# Reshaping a nanobody against ankyrin repeat domain-containing 45

A phenylalanine, large and aromatic among many charged neighbours, marked the helical site that a nanobody faced on ankyrin repeat domain-containing 45 from Cyprinidae. All structures and binding outcomes here were computed, not measured.

Target sequence: MWGQLDTLKTLVELNADFQAINFRGEKAVDVARRYGKLDCAEYLAWAEAKQSLQAFIQDVRDVIADPEKVQGKLSKEDKTVCINTCSAKSDWIHNTKNATIQDFSEQKKHLEDVLAPILLKLNTQCEN

Starting nanobody: EVQLVESGGGLVQAGGSLRLSCVASGIGSSMLYAAWYRQPPGNERDWVATIRIVSTTYADSVKGRFTVSRDNAKNTLYLQMNSLEPEDTATYYCWDNFRNIWGQGTLVTVSS

Co-folded model of the target and the binder:
Amino acid sequence: MWGQLDTLKTLVELNADFQAINFRGEKAVDVARRYGKLDCAEYLAWAEAKQSLQAFIQDVRDVIADPEKVQGKLSKEDKTVCINTCSAKSDWIHNTKNATIQDFSEQKKHLEDVLAPILLKLNTQCEN
Amino acid sequence: EVQLVESGGGLVQAGGSLRLSCVASGIGSSMLYAAWYRQPPGNERDWVATIRIVSTTYADSVKGRFTVSRDNAKNTLYLQMNSLEPEDTATYYCWDNFRNIWGQGTLVTVSS
């Protein structure tokens, strides 16, 4: 029991893919719940919330660093807002002890609210 | 706060086409990261497609037949389904990644 949770924490620290879907269309958290491993399910839900925020930050950084994806659609101010907001969220993740799933969700929402108007410019079909 | 409403489902013959819509409503509604899932009768929910900032990804079973797109002005996510097969019969759900919310689903039935 406790050994399975410790093993799971180690795999999360090694960045194992917890959003992968098995042949039944289940994520790891769904499998843990189905087999009654509630402490593992709670930890996986927490890890999923954290990784989802980290993944979005990385996606933004990758997009704004790639001239082919930006295609001149973002101003210098737009890029600066993206960089600074992503850095603030990364700092929050690093410095916040005992963040909850709700805390991660609120940070994701704030990040989306700030960045969505900018990033949606990249989805326009060359209509500058 | 934000609600997702799917529509466009129905009965269609094999080989036919449908376009599903997912409208986000409420204050601050945007679907920058979103996905379509489906639940075949008596089965678990399967991933269908994901739309990200500038890219889309698809399950192997729907590649080349399904296309996801977004209309930013309408806060609407679309799933264009072509060359439908009986195995595509399912309730289709949209999902907003950032808010972790689901729509109520729209039923698609593909008859042979």

Residues were numbered sequentially along each chain, without an antibody numbering scheme. Each round made replacements in the baseline, the best binder so far, within its binding loops CDR1, CDR2 and CDR3.

## Round 1

The binder replacements were serine 30 to leucine, valine 54 to isoleucine and phenylalanine 98 to leucine. On the target, Ser30 had hydrogen-bonded to Glu112, Val54 had touched Lys69 and Leu122, and Phe98 had lain against Phe56, Lys108 and Glu112.

With these in place, predicted binding was weaker than for the baseline. No reliable pose emerged, and no single replacement could be blamed.

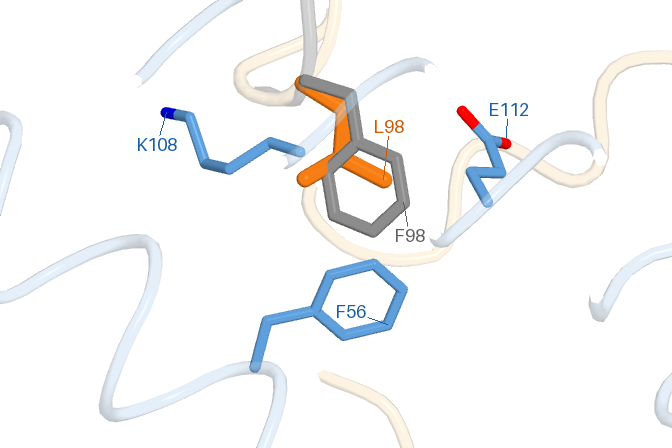
Phenylalanine 98 to leucine beside target Phe56, Lys108 and Glu112, with the old side chain gray, the new one orange and the target blue. In every panel, a dashed line is a polar contact in that particular model; the text goes by what most predictions agree on, which may be fewer bonds.

## Round 2

This round changed serine 30 to aspartate, tyrosine 33 to phenylalanine and phenylalanine 98 to tryptophan. Ser30 and Phe98 had the contacts just described, while Tyr33 had touched target Phe56 and hydrogen-bonded to Asp59.

The binder's modelled hold loosened, and its placement became uncertain. Charge repulsion, a missing hydroxyl or extra bulk could each have contributed.

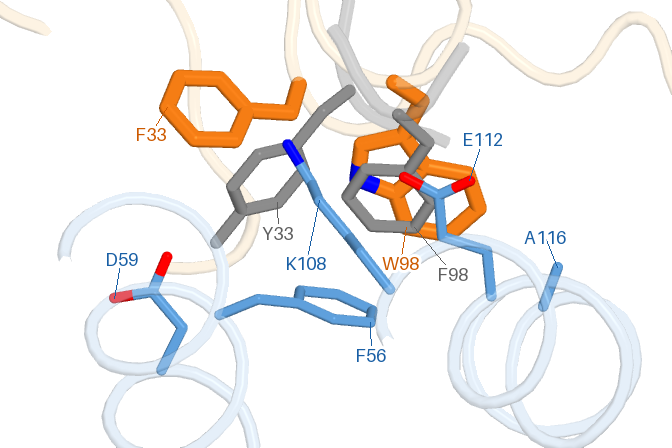
Phenylalanine 98 to tryptophan and tyrosine 33 to phenylalanine, with target Phe56, Asp59, Lys108 and Glu112.

## Round 3

The replacement was serine 30 to histidine, at the CDR1 position that had hydrogen-bonded to target Glu112.

The prediction was that this strengthened binding, and it became the baseline. His30 rested against target Glu112 and Ala116, and binder Arg99 gained a salt bridge to Asp113, though a framework salt bridge was lost. The ring probably covered more of the helix than serine could, while remaining polar enough for acidic surroundings.

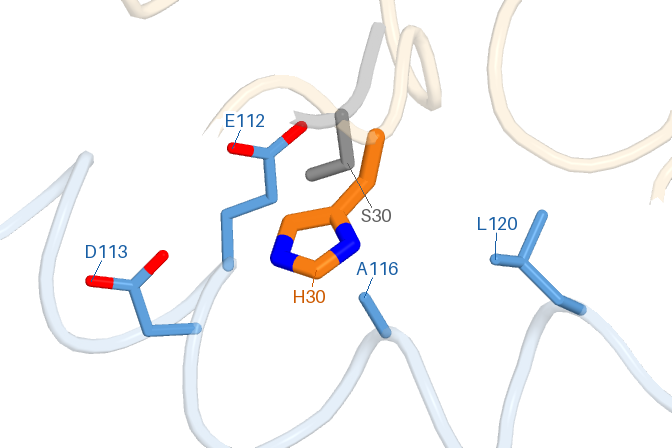
Serine 30 to histidine, with target Glu112, Asp113 and Ala116.

## Round 4

Next came leucine 32 to lysine. Leu32 had nestled against target Glu112, Ala116, Leu119 and Leu120.

With lysine in place, predicted binding was far weaker, with no dependable pose. Burying a charge on this mostly nonpolar patch probably cost more than nearby Glu112 could repay.

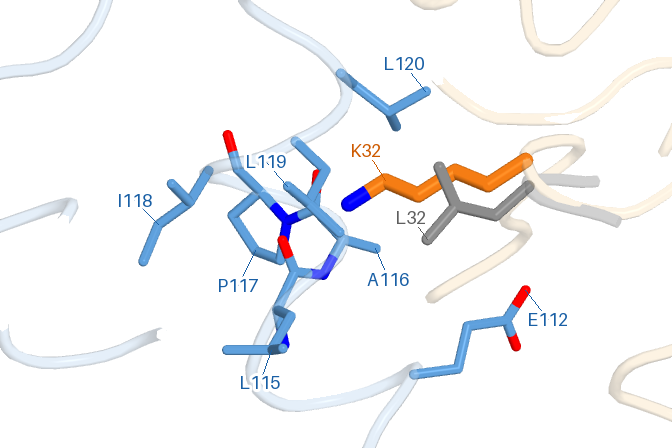
Leucine 32 to lysine, overlaid on the baseline pose, with target Glu112, Ala116, Leu119 and Leu120.

## Round 5

In CDR3, the replacement was asparagine 97 to lysine. Asn97 had hydrogen-bonded to target Lys108.

The modelled hold loosened. Lys97 only grazed target Gln19, while binder Leu32 lost Leu119 and Arg99 lost Asp113. A positive charge near the target's Lys108 may have unsettled the loop.

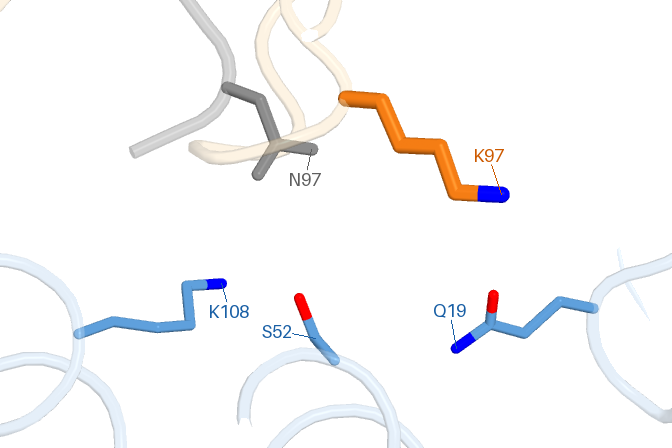
Asparagine 97 to lysine, with target Gln19, Ser52 and Lys108.

## Round 6

This round paired tyrosine 33 to histidine with valine 54 to leucine. Tyr33 had contacted target Phe56 and Asp59, and Val54 had met Lys69 and Leu122.

The pair was predicted to weaken binding greatly. Without a credible pose, their separate effects remained unknown.

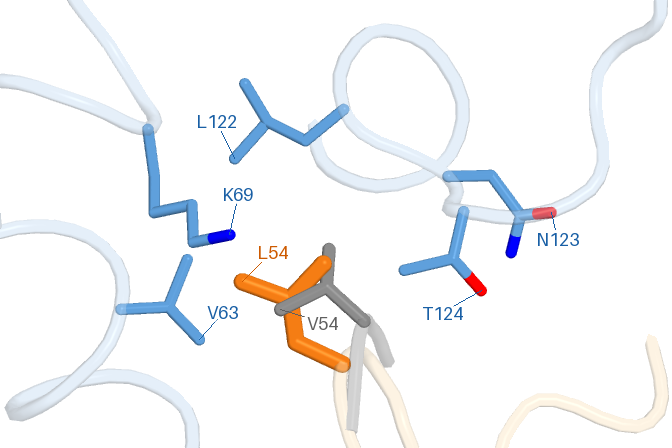
Valine 54 to leucine, with target Val63, Lys69 and Leu122.

## Round 7

CDR1 received serine 29 to alanine, methionine 31 to leucine and leucine 32 to phenylalanine. Ser29 had no lasting contact, Met31 had brushed target Glu112, and Leu32 had covered Glu112, Ala116, Leu119 and Leu120.

With these in place, predicted binding was stronger, and all were carried forward. Ala29 and Leu31 stayed peripheral, whereas Phe32 kept leucine's contacts and also reached target Phe56. Binder Tyr33 and Ile53 each lost a hydrogen bond. Fuller nonpolar packing was a plausible explanation, although Phe32 was not tested alone.

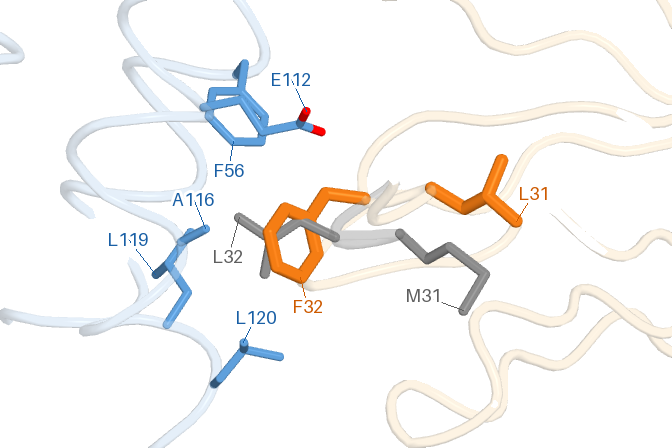
Leucine 32 to phenylalanine and methionine 31 to leucine, with target Phe56, Glu112, Ala116 and Leu119.

## Round 8

The replacements were glycine 28 to leucine, phenylalanine 32 to tyrosine and isoleucine 53 to threonine. Gly28 had skimmed target Glu112, Phe32 had spanned the patch from Phe56 to Leu120, and Ile53 had touched Phe56, Asp59 and Val63.

The modelled hold loosened sharply, leaving no trustworthy pose. Hydroxyls on nonpolar surfaces may have been costly, as may losing glycine's flexibility.

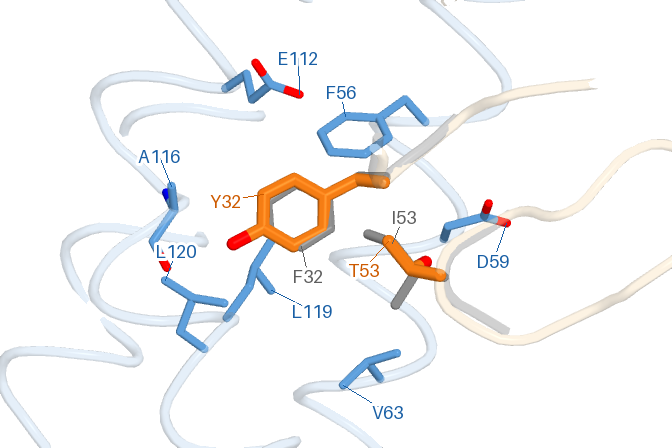
Phenylalanine 32 to tyrosine and isoleucine 53 to threonine, overlaid on the baseline pose, with target Phe56, Val63 and Leu119.

## Round 9

This round combined leucine 31 to glutamate, phenylalanine 32 to leucine and valine 54 to leucine. Leu31 had grazed target Glu112, Phe32 had covered the nonpolar patch, and Val54 had touched Asp59 and Val63.

The combination was expected to weaken binding greatly, and no firm pose formed. Leu32 had been tolerated earlier, so the added acid near target Glu112, or Leu54, seemed likelier causes.

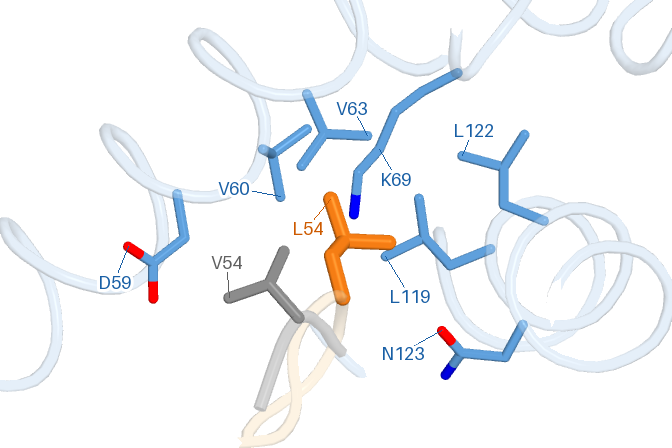
Valine 54 to leucine, with target Asp59, Val63 and Lys69.

## Round 10

The replacements were isoleucine 53 to leucine and asparagine 100 to leucine. Ile53 had leaned on target Phe56, Asp59 and Val63, while Asn100 had no consistent partner.

With both in place, predicted binding was stronger, making this the baseline. Leu53 met target Asp59, Val60, Val63 and Leu119 and formed a backbone hydrogen bond to Asp59. Leu100 reached target Glu48 and Ala49. Either a better fit in CDR2 or the new foothold in CDR3 could have helped.

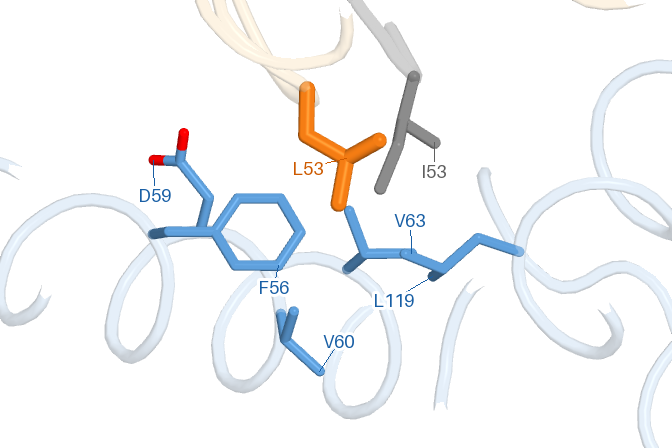
Isoleucine 53 to leucine, with target Phe56, Asp59, Val60, Val63 and Leu119.

## Round 11

This round made valine 54 to isoleucine, asparagine 97 to serine and phenylalanine 98 to leucine. Val54 had touched target Asp59 and Val63, Asn97 had a backbone hydrogen bond to Ser52, and Phe98 had contacted Phe56, Lys108 and Glu112.

The modelled hold loosened greatly. Yet Ser97 and Leu98 kept those partners, and Ile54 traded target Asp59 for Lys69. Binder Phe32 lost Phe56 and Tyr33 switched partners, but the contacts did not explain so large a decline.

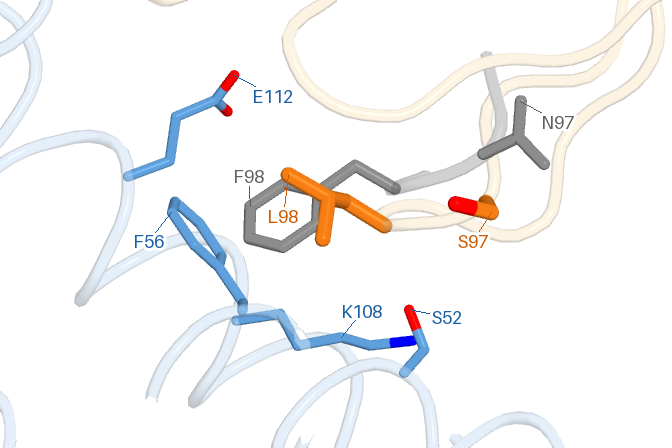
Phenylalanine 98 to leucine and asparagine 97 to serine, with target Ser52, Phe56, Lys108 and Glu112.

## Round 12

The replacement was asparagine 97 to tyrosine, where a backbone hydrogen bond had linked the binder to target Ser52.

The prediction was that this left binding about unchanged, so Asn97 stayed. Tyr97 kept that bond, added another to target Lys108, and touched Gln19 and Glu48. There was apparently room for a ring, but more contacts did not ensure a better prediction.

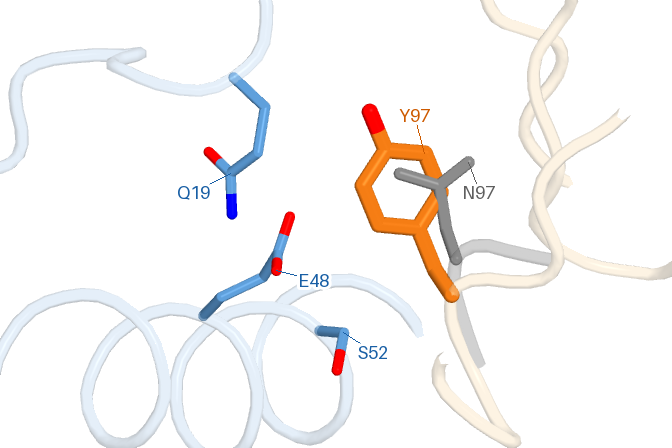
Asparagine 97 to tyrosine, with target Gln19, Glu48 and Ser52.

## Round 13

Next came phenylalanine 98 to proline. Phe98 had packed against target Phe56, Lys108 and Glu112, with a backbone hydrogen bond to Lys108.

With proline in place, predicted binding was weaker. The pose moved, and Pro98 contacted target Ser105, Lys108, Lys109 and Glu112 but missed Phe56. Lost aromatic packing and a constrained backbone probably both mattered.

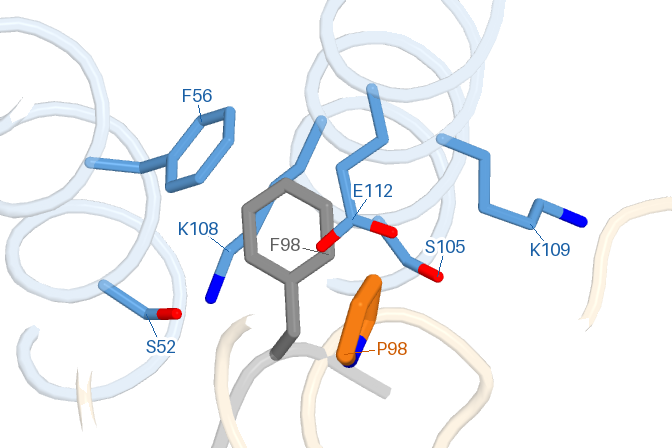
Phenylalanine 98 to proline, with target Phe56, Ser105, Lys108, Lys109 and Glu112.

## Round 14

The replacement was histidine 30 to aspartate. His30 had rested on target Glu112 and Ala116.

The modelled hold loosened drastically, with no convincing pose. Aspartate probably faced repulsion from target Glu112 and Asp113, consistent with round 2.

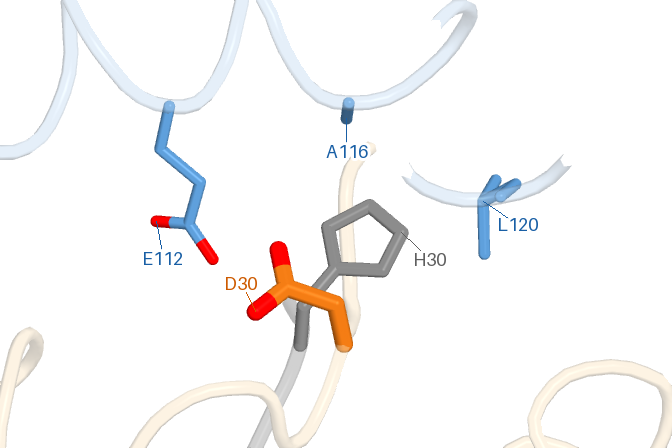
Histidine 30 to aspartate, with target Glu112, Ala116 and Leu120.

## Round 15

This round changed arginine 99 to threonine. Arg99 had formed a salt bridge with target Glu112.

The replacement was predicted to weaken binding greatly. Thr99 found no steady partner, and hydrogen bonds gained by binder Asn97 did not compensate. The position apparently needed arginine's reach and positive charge.

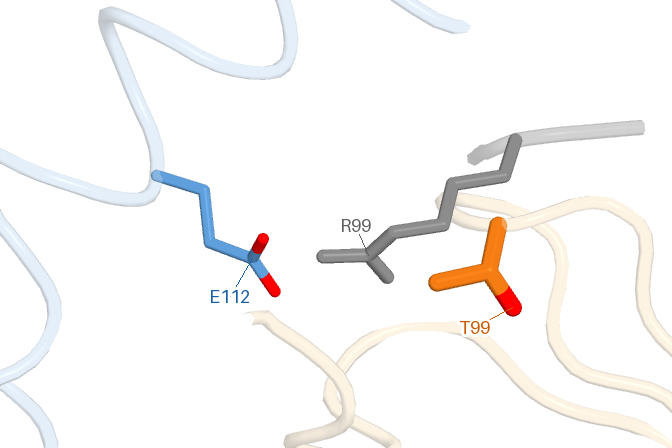
Arginine 99 to threonine, with target Glu112.

## Round 16

The replacement was asparagine 97 to proline. The backbone of Asn97 had hydrogen-bonded to target Ser52.

With proline in place, predicted binding was far weaker. The binder shifted, Pro97 scarcely reached target Lys108, and binder Phe32 and Tyr33 lost packing. Since tyrosine had been tolerated, a restricted backbone and lost hydrogen bonding were likelier causes than size.

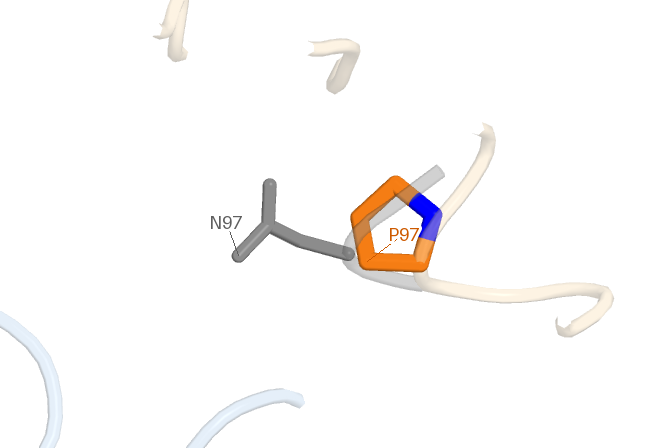
Asparagine 97 to proline, with no target residue near enough to draw.

## Round 17

In CDR1, the replacement was phenylalanine 32 to threonine. Phe32 had bridged target Phe56, Ala116 and Leu119.

The modelled hold loosened severely, and the binder could not be placed reliably. Threonine was probably too short and polar for a patch that had accepted leucine and phenylalanine.

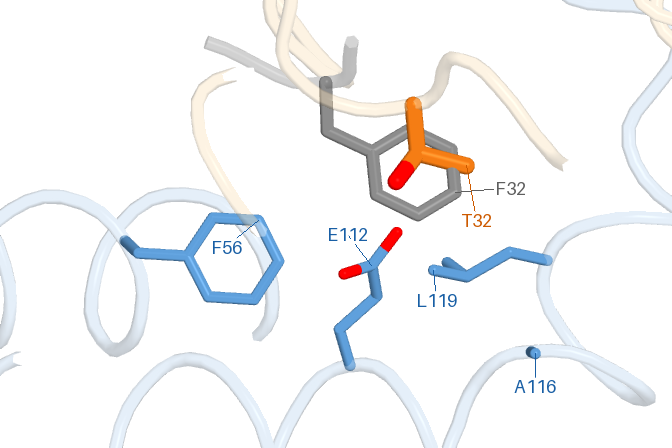
Phenylalanine 32 to threonine, with target Phe56, Glu112, Ala116 and Leu119.

## Round 18

This round changed leucine 100 to tyrosine. Leu100 had lain against target Glu48 and Ala49.

The prediction was that this strengthened binding, and it was kept. The pose adjusted, and Tyr100 hydrogen-bonded to target Glu48 and Lys108 while packing against Ala49, Ile101 and Ser105. A ring with a polar tip probably suited this mixed surface, outweighing contacts lost elsewhere.

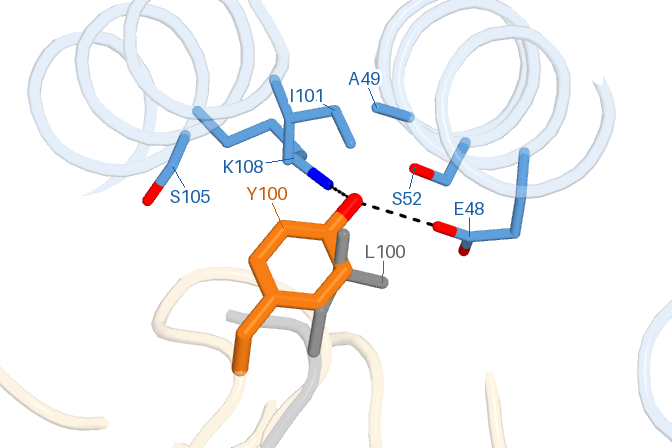
Leucine 100 to tyrosine, with target Glu48, Ala49, Ile101, Ser105 and Lys108.

## What the target wanted

The best design came from round 18 and carried Ala29, His30, Leu31, Phe32, Leu53 and Tyr100. Its interface was confidently modelled, and its predicted binding was far stronger than at the start.

Final nanobody: EVQLVESGGGLVQAGGSLRLSCVASGIGAHLFYAAWYRQPPGNERDWVATIRLVSTTYADSVKGRFTVSRDNAKNTLYLQMNSLEPEDTATYYCWDNFRYIWGQGTLVTVSS

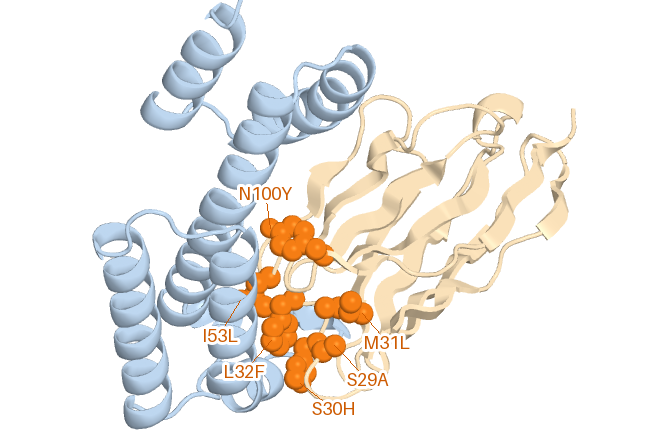
The final complex, with the target pale blue, the binder pale orange and the replaced side chains as orange spheres.

The predictions favored large nonpolar side chains around the target's Phe56. Binder Phe32 extended from there to Ala116, Leu119 and Leu120, Leu53 covered Val60 and Val63, and Phe98 reached toward Lys108. At the charged rim, they favored binder His30 and Arg99 against target Glu112, a neutral hydrogen-bonding residue at 97, and Tyr100 linking target Glu48 and Lys108. Binder Arg52, never varied, paired with target Asp59.

They disfavored an acid at binder position 30, lysine or threonine at 32, lysine at 97, proline at 97 or 98, and loss of Arg99. Replacements of binder Tyr33 and Val54 appeared only in combinations that fared worse, so the case for keeping those residues remained tentative.